The target is a Roadblock/LAMTOR2 domain-containing protein from a Myxococcales bacterium; the sequence used here may be a single domain of it. Its binding site brings together helices, strands and loops, and the binder is a nanobody (VHH).

Target sequence: MTTHDRRQHRSDDPLVALHYQLATARARENLDAMVLADGSGIVVAGAGSWAVCEEIAAYAPLLAESDPAPVSTRISELRDAVLVQPLAYSDGPVFLCARGEASHAAIASTAEGIVRILRAA

Starting nanobody: QVQLQESGGGLVQAGGSLRLSCAASGSLFGLLKEGWYRQAPGKQRELVAAIYSSGFTLYANSVKGRFTISRDNAANTVYLQMNSLKPEDTAVYYCNVIIRVGILRFTDYWGQGTQVTVSS

Here is the predicted structure of the unmutated complex.
Amino acid sequence: MTTHDRRQHRSDDPLVALHYQLATARARENLDAMVLADGSGIVVAGAGSWAVCEEIAAYAPLLAESDPAPVSTRISELRDAVLVQPLAYSDGPVFLCARGEASHAAIASTAEGIVRILRAA
Amino acid sequence: QVQLQESGGGLVQAGGSLRLSCAASGSLFGLLKEGWYRQAPGKQRELVAAIYSSGFTLYANSVKGRFTISRDNAANTVYLQMNSLKPEDTAVYYCNVIIRVGILRFTDYWGQGTQVTVSS
């Protein structure tokens, strides 16, 4: 019995598509959280505990800095636990964040899917 | 529609305390973040404190330990308790909310601002 079409997992609703992409990556990599944040530190979409997603997003712009100013203990803890990948997007900076032991390859693959969804929106 | 009404500003001596309030009217459906910003003459507006829909809070380094943001959900009001005030805290304080209004659309609502003046 064939009961599904692979295209049915691609939503015309960009927000649902973003959540699905993040949830799939979180499950595949066994991560605590996976979050797409904007430049203002707002969760655009996320998978994991919402409180964890909001904290990661709030700090994402600082965590992405390559030469950060002196930081609090909490930011140091997050920098050790969270991998942040800035994404190039025409409407402003967005950050793909993963808490847990995500590989850079997994992050890059997820980033490609996210950018495709954002461009189609 | 959301309207924000700030209150609690004024003149206070250094070392004193003030409590700012920001009452929201209208629907807060889709609320993501509430915050207090401040702007001193000749300076850019800066974030002072934020509270997110999960309850997570964030503070500017210059106010951490002295200011506390909190929310009363029943009254649709956010507060900024400001203790150990310094002349450097003198500014117009603005309340802000961010609401998701569409799939990838957010909107800001701002209060009118309330003056806080800290004299030495």

On the target, the site takes in Pro14, Leu15, Leu18, Trp50, Ala51, Glu54, Glu55, Ala58, Tyr59 and Leu118 from helices; Asp38, Val44 and Val94 from strands; and Ser40, Ile42, Val43, Tyr89 and Ala121 from loops. Residues are numbered sequentially along each chain, not by an antibody scheme.

All structures and binding outcomes here are computed, and none is measured. Each trial makes a substitution in the best nanobody so far, called the reference, and is compared with it. The first reference is the starting design, which has no reliably predicted position on the target.

## Trial 1: S53T

With S53T in CDR2, predicted binding is much stronger. The nanobody now has a well-defined pose, in which Thr53 hydrogen-bonds to the target's Trp50 and Glu54, with a backbone hydrogen bond to Glu54 as well.

Threonine keeps serine's hydroxyl and adds a methyl group that restricts its motion. This may hold the hydroxyl and loop in a useful orientation, although there are no dependable Ser53 contacts to compare. S53T is carried forward.

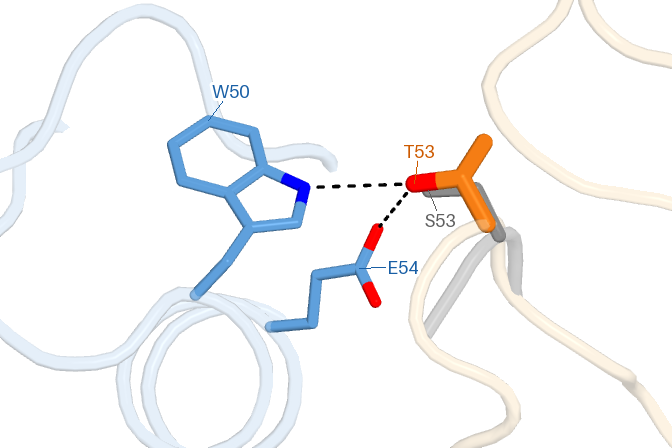
S53T beside target Trp50 and Glu54, with the old side chain in gray, the new one in orange and target residues in blue. In every panel, a dashed line is a polar contact in that particular model; only those that persist from model to model count as bonds in the text.

## Trial 2: K33R

K33R, in CDR1, leaves predicted binding about the same. Lys33 lies against the target's loop residue Ile42, and so does Arg33. Both offer a hydrocarbon stem ending in a positive charge, so they plausibly serve alike beside this nonpolar side chain. The reference keeps lysine.

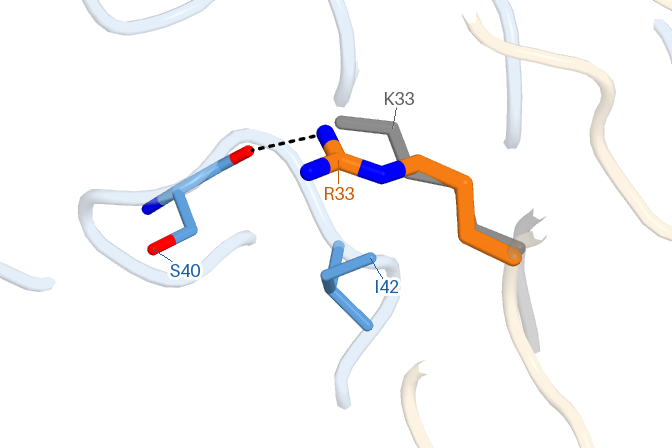
K33R with target Ser40 and Ile42.

## Trial 3: S54R

Predicted binding is much weaker with S54R in CDR2. The nanobody's Ser54 nestles against target Trp50 and Ala51 and hydrogen-bonds to target Glu54 through both side chain and backbone. With arginine, the complex cannot be modelled reliably.

A positive charge near a glutamate might look attractive, but this close approach to the helix probably leaves no room for so long a side chain. Serine stays.

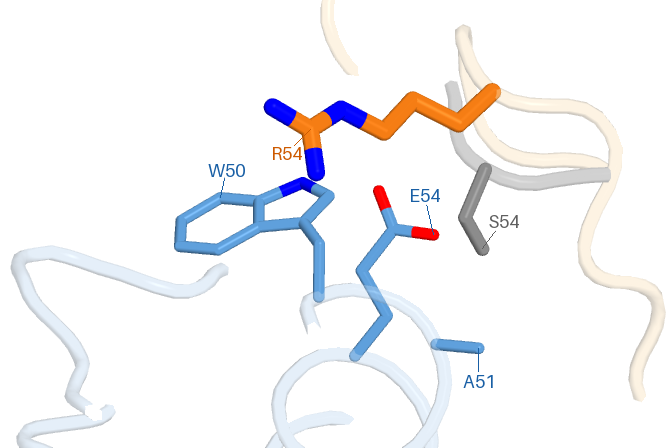
S54R with target Trp50, Ala51 and Glu54.

## Trial 4: S54T

S54T makes predicted binding much weaker. Thr54 preserves serine's hydrogen bonds to target Glu54, but rests against Trp50 and Glu54 instead of Trp50 and Ala51. Elsewhere, nanobody Lys33 gains a hydrogen bond to the backbone of target Ser40, and nanobody Phe56 reaches target Tyr59.

CDR3, however, loses contacts: Arg100 with target Leu15, Leu104 with Val94, and Phe106 with Asp38. The extra methyl seems to shift how the nanobody sits, at a cost far from the substitution. The reference is unchanged.

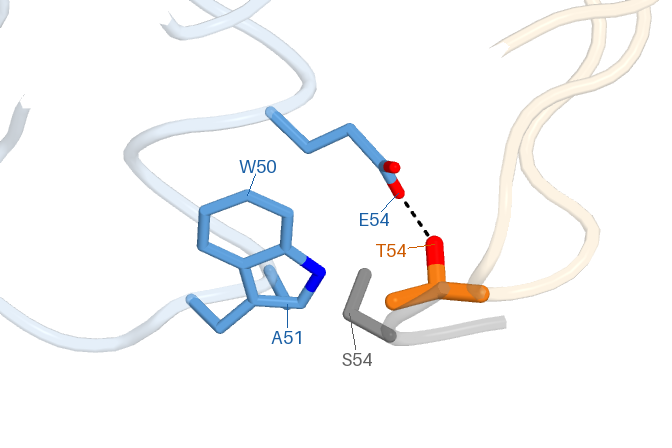
S54T with target Trp50, Ala51 and Glu54.

## Trial 5: Y52G

Y52G, in CDR2, gives stronger predicted binding. Tyr52 leans on the target's Glu54 and Ala58, whereas Gly52 only grazes Glu54.

Losing contact does not itself explain a gain. Removing the ring may relieve crowding, or glycine's flexible backbone may let Thr53 and Ser54 settle more comfortably against the helix. The reference now carries Y52G+S53T.

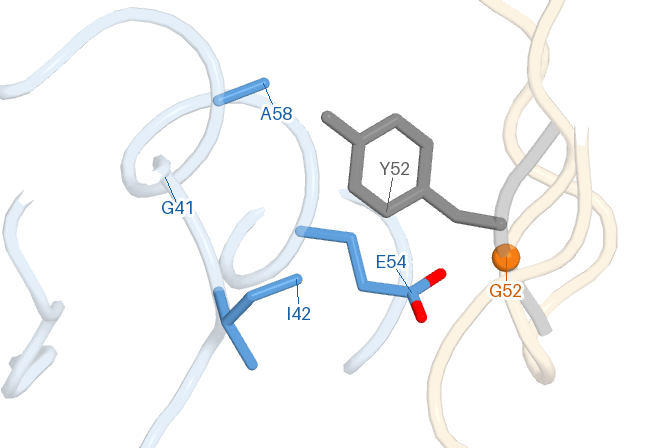
Y52G with target Gly41, Ile42, Glu54 and Ala58.

## Trial 6: L32Y

Much weaker predicted binding follows L32Y in CDR1. Leu32 makes a nonpolar contact with the target's Ile42, while the tyrosine variant has no trustworthy pose. A longer, rigid ring with a polar tip may not fit where leucine meets this loop. Leucine is retained.

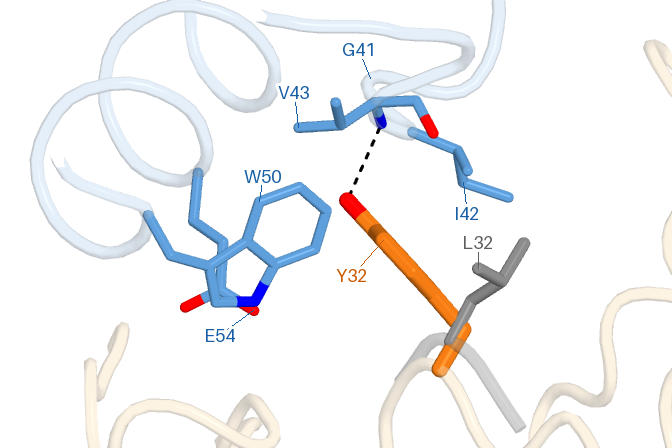
L32Y with target Gly41, Ile42, Val43, Trp50 and Glu54.

## Trial 7: F56W

For F56W in CDR2, predicted binding is far weaker. Phe56 lies along the target helix, across Glu54, Glu55 and Ala58, probably using the glutamates' hydrocarbon stems as a surface. With tryptophan, the nanobody's placement becomes uncertain.

Both residues are aromatic, so the larger ring system is a likely source of the mismatch. The reference keeps Phe56.

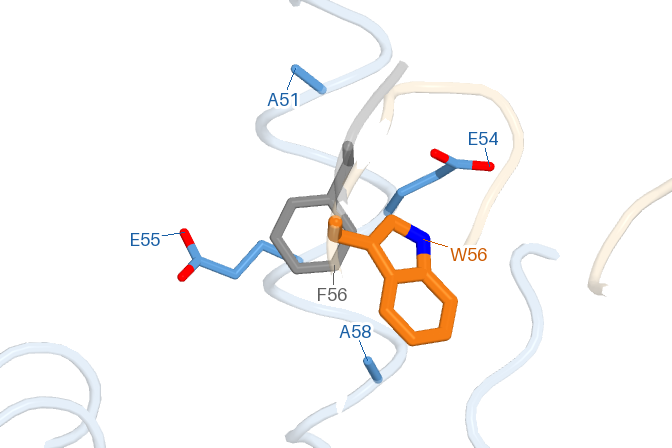
F56W with target Ala51, Glu54, Glu55 and Ala58.

## Trial 8: G52V

G52V weakens predicted binding sharply. Gly52 has only a glancing contact with target Glu54, and putting valine there leaves no dependable model of the complex.

Size alone cannot be the reason, since the larger tyrosine allowed a defined pose. Valine branches right next to the backbone, which may crowd its surroundings or disfavor the shape CDR2 needs. Glycine remains.

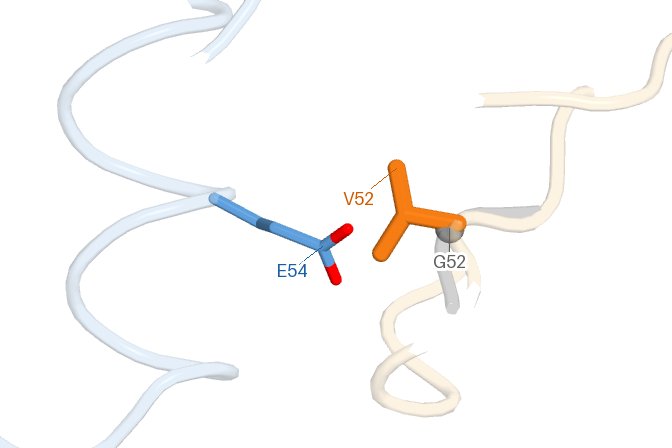
G52V laid onto the reference's pose, with target Glu54.

## Trial 9: S54L

Predicted binding drops steeply with S54L. Serine's snug contact with target Trp50 and Ala51 gives way to an unresolved pose. Leucine adds bulk and lacks the hydroxyl that bonds to target Glu54.

Together with arginine and threonine, this suggests a space too tight for anything much larger than serine, whatever its polarity. Ser54 is kept.

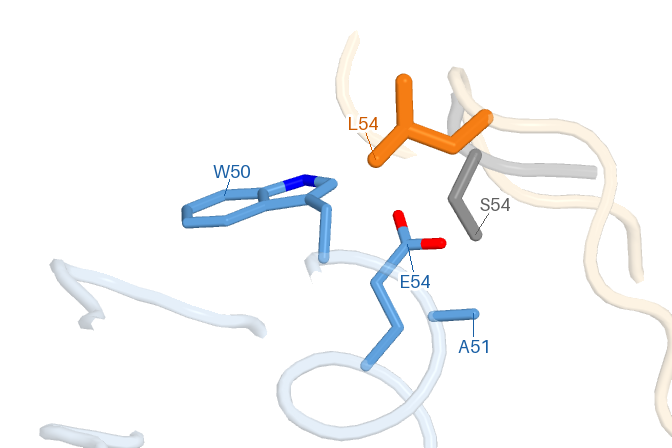
S54L laid onto the reference's pose, with target Trp50, Ala51 and Glu54.

## Trial 10: R100I

R100I, in CDR3, results in much weaker predicted binding. Arg100 touches the target's Leu15 and hydrogen-bonds to the backbone of Val43 and Val44. The isoleucine variant cannot be placed with confidence.

Although these target residues are nonpolar, their backbone offers polar partners. Isoleucine has neither arginine's reach nor its hydrogen-bond donors, which probably accounts for the loss. Arginine stays.

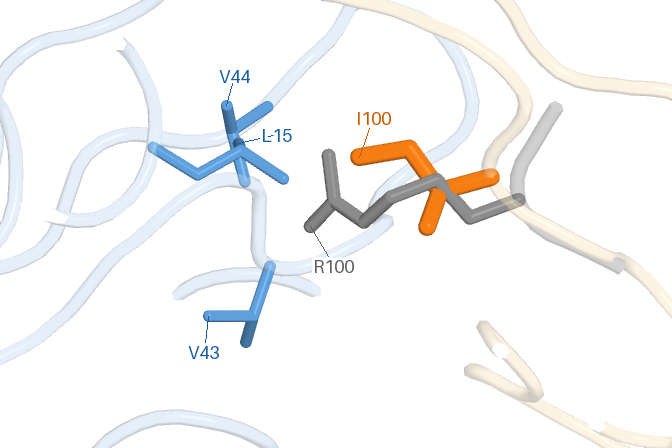
R100I with target Leu15, Val43 and Val44.

## Trial 11: L32F

With L32F, predicted binding is far weaker. Leu32 sits against target Ile42, but no convincing pose emerges for Phe32. Phenylalanine lacks tyrosine's hydroxyl and fares similarly, so the ring's bulk or shape is a likelier problem than polarity. The reference retains leucine.

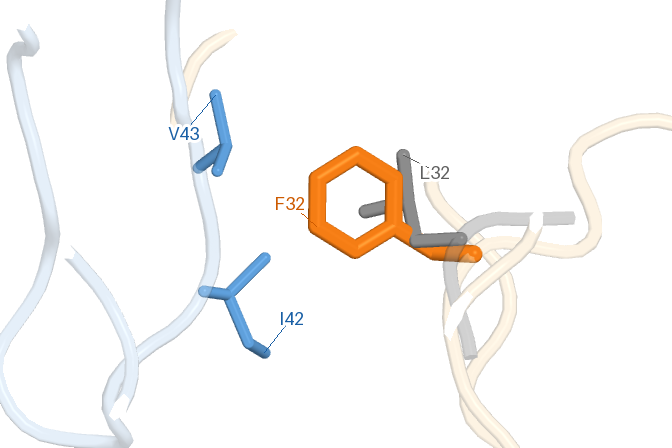
L32F with target Ile42 and Val43.

## Trial 12: L104F

L104F, in CDR3, makes predicted binding weaker. Leu104 occupies a hydrophobic patch formed by the target's Val44, Tyr89, Val94 and Leu118, and Phe104 touches the same residues.

The contacts therefore do not explain the decline. A flat ring may simply fit the patch less closely than a branched aliphatic side chain. Leu104 remains.

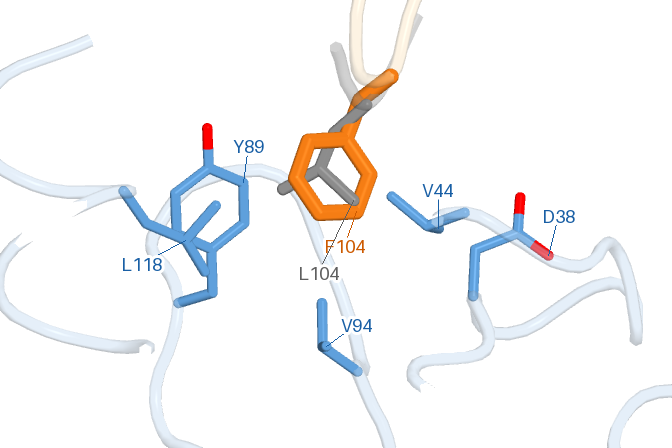
L104F with target Asp38, Val44, Tyr89, Val94 and Leu118.

## Trial 13: I98L

Predicted binding is essentially unchanged by I98L in CDR3. Both isomers contact the target's Ile42. Nanobody Ile103 picks up target Leu18, while Leu32 loses target Ile42 and Leu104 loses target Leu118.

These shifts may roughly cancel, and either aliphatic shape appears acceptable at position 98. The reference keeps isoleucine.

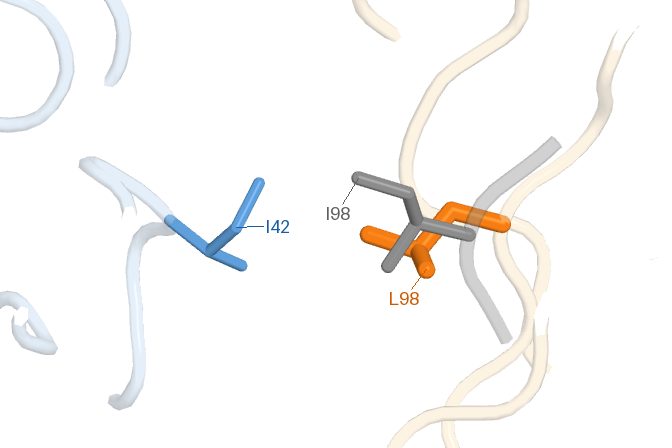
I98L with target Ile42.

## Trial 14: K33R

K33R, now made with Gly52 in place, gives stronger predicted binding. Arginine rests against target Ile42 just as lysine does, so the contacts offer no clear cause.

The same substitution was neutral with Tyr52. Removing that ring may let arginine's broader tip fit better, suggesting that a substitution's value depends on the surrounding sequence. The reference becomes K33R+Y52G+S53T.

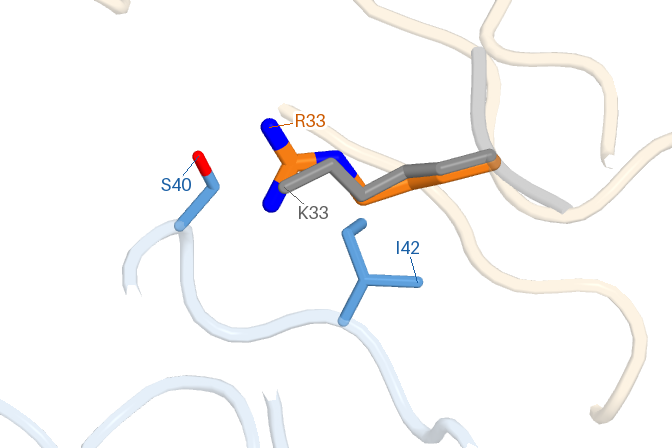
K33R with target Ser40 and Ile42.

## Trial 15: S54T

In the presence of Arg33 and Gly52, S54T yields much weaker predicted binding. Thr54 again trades contact with target Ala51 for contact with target Glu54. It keeps the side-chain hydrogen bond to Glu54 but loses the backbone one.

Nanobody Thr53 also loses its hydrogen bond to target Trp50 while gaining one to Glu54, and Arg33 bonds to the backbone of target Ser40. The details differ from trial 4, but in both cases the added methyl appears to disturb a close fit. Serine stays.

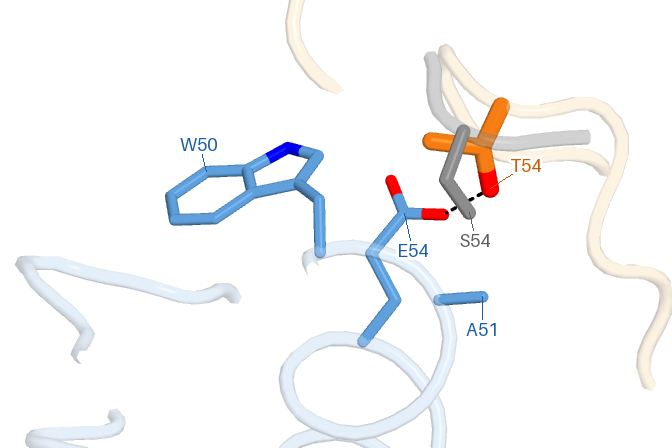
S54T with target Trp50, Ala51 and Glu54.

## Trial 16: L104E

L104E leaves predicted binding far weaker. Leucine covers the target's Val44, Tyr89, Val94 and Leu118, whereas the glutamate variant has no reliable binding position.

Burying a carboxylate in this patch would strip away its water without supplying a countercharge. That plausibly explains why glutamate is more disruptive than the nonpolar phenylalanine. Leucine is retained.

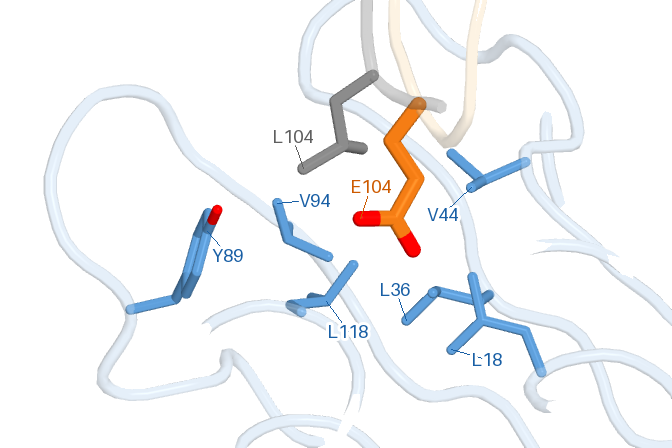
L104E laid onto the reference's pose, with target Leu18, Leu36, Val44, Tyr89, Val94 and Leu118.

## Trial 17: R33E

Predicted binding is much weaker after R33E. Arg33 lies against target Ile42, and with glutamate the pose becomes uncertain.

Glutamate offers less hydrocarbon stem than lysine or arginine and reverses the charge at a site containing the target's Asp38, Glu54 and Glu55. Poorer packing and repulsion are both possible, though no salt bridge from position 33 is seen. Arg33 is kept.

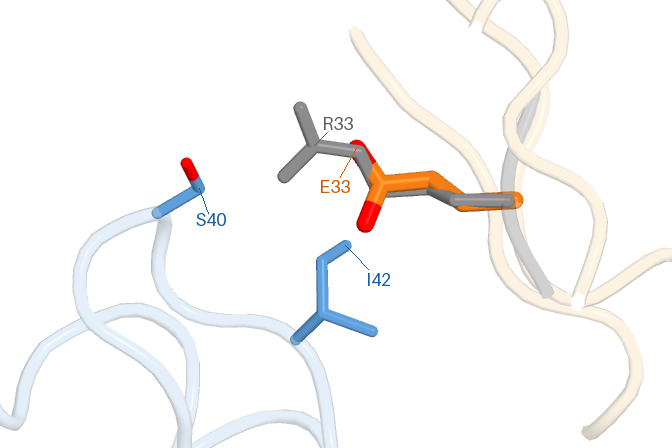
R33E laid onto the reference's pose, with target Ser40 and Ile42.

## The resulting design

The best design is K33R+Y52G+S53T. Its predicted binding is much stronger than the starting nanobody's, and its interface is modelled with confidence.

Final nanobody: QVQLQESGGGLVQAGGSLRLSCAASGSLFGLLREGWYRQAPGKQRELVAAIGTSGFTLYANSVKGRFTISRDNAANTVYLQMNSLKPEDTAVYYCNVIIRVGILRFTDYWGQGTQVTVSS

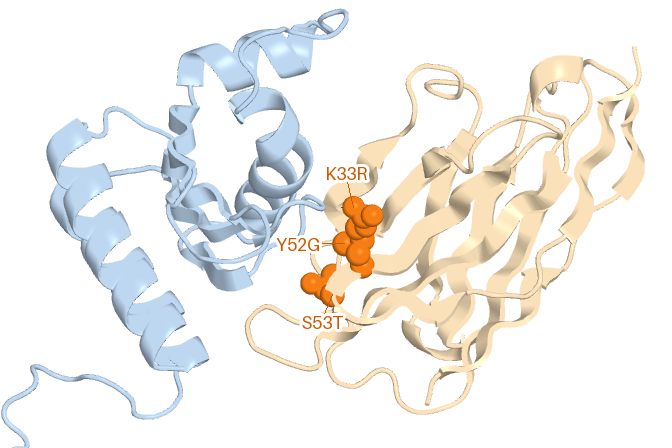
The whole final complex, with the target in pale blue, the nanobody in pale orange and side chains that differ from the start as orange spheres.

## What this target wants

Against the target helix bearing Trp50 and Glu54, the predictions favor a compact, hydrogen-bonding CDR2: glycine at 52, threonine at 53 and serine at 54. Beside them, nanobody Phe56 covers target Glu54, Glu55 and Ala58, and Leu58, never varied, meets target Tyr59.

Target Ile42 is a hub for the nanobody's Leu32, Arg33, Ile98 and Phe106. Here the predictions favor leucine at 32, a long positive side chain at 33 (arginine when 52 is glycine), and isoleucine or leucine at 98. Phe106, which also touches target Asp38, is untested.

In the rest of CDR3, they favor arginine at 100, reaching target Leu15 and the Val44 backbone, and leucine at 104 for the patch of Val44, Tyr89, Val94 and Leu118. Ile103 contacts target Pro14 but is also untested.

The predictions argue against aromatic rings at nanobody position 32, negative charge at 33 or 104, valine at 52, anything larger than serine at 54, tryptophan at 56 and isoleucine at 100. Phenylalanine at 104 carries a smaller predicted cost.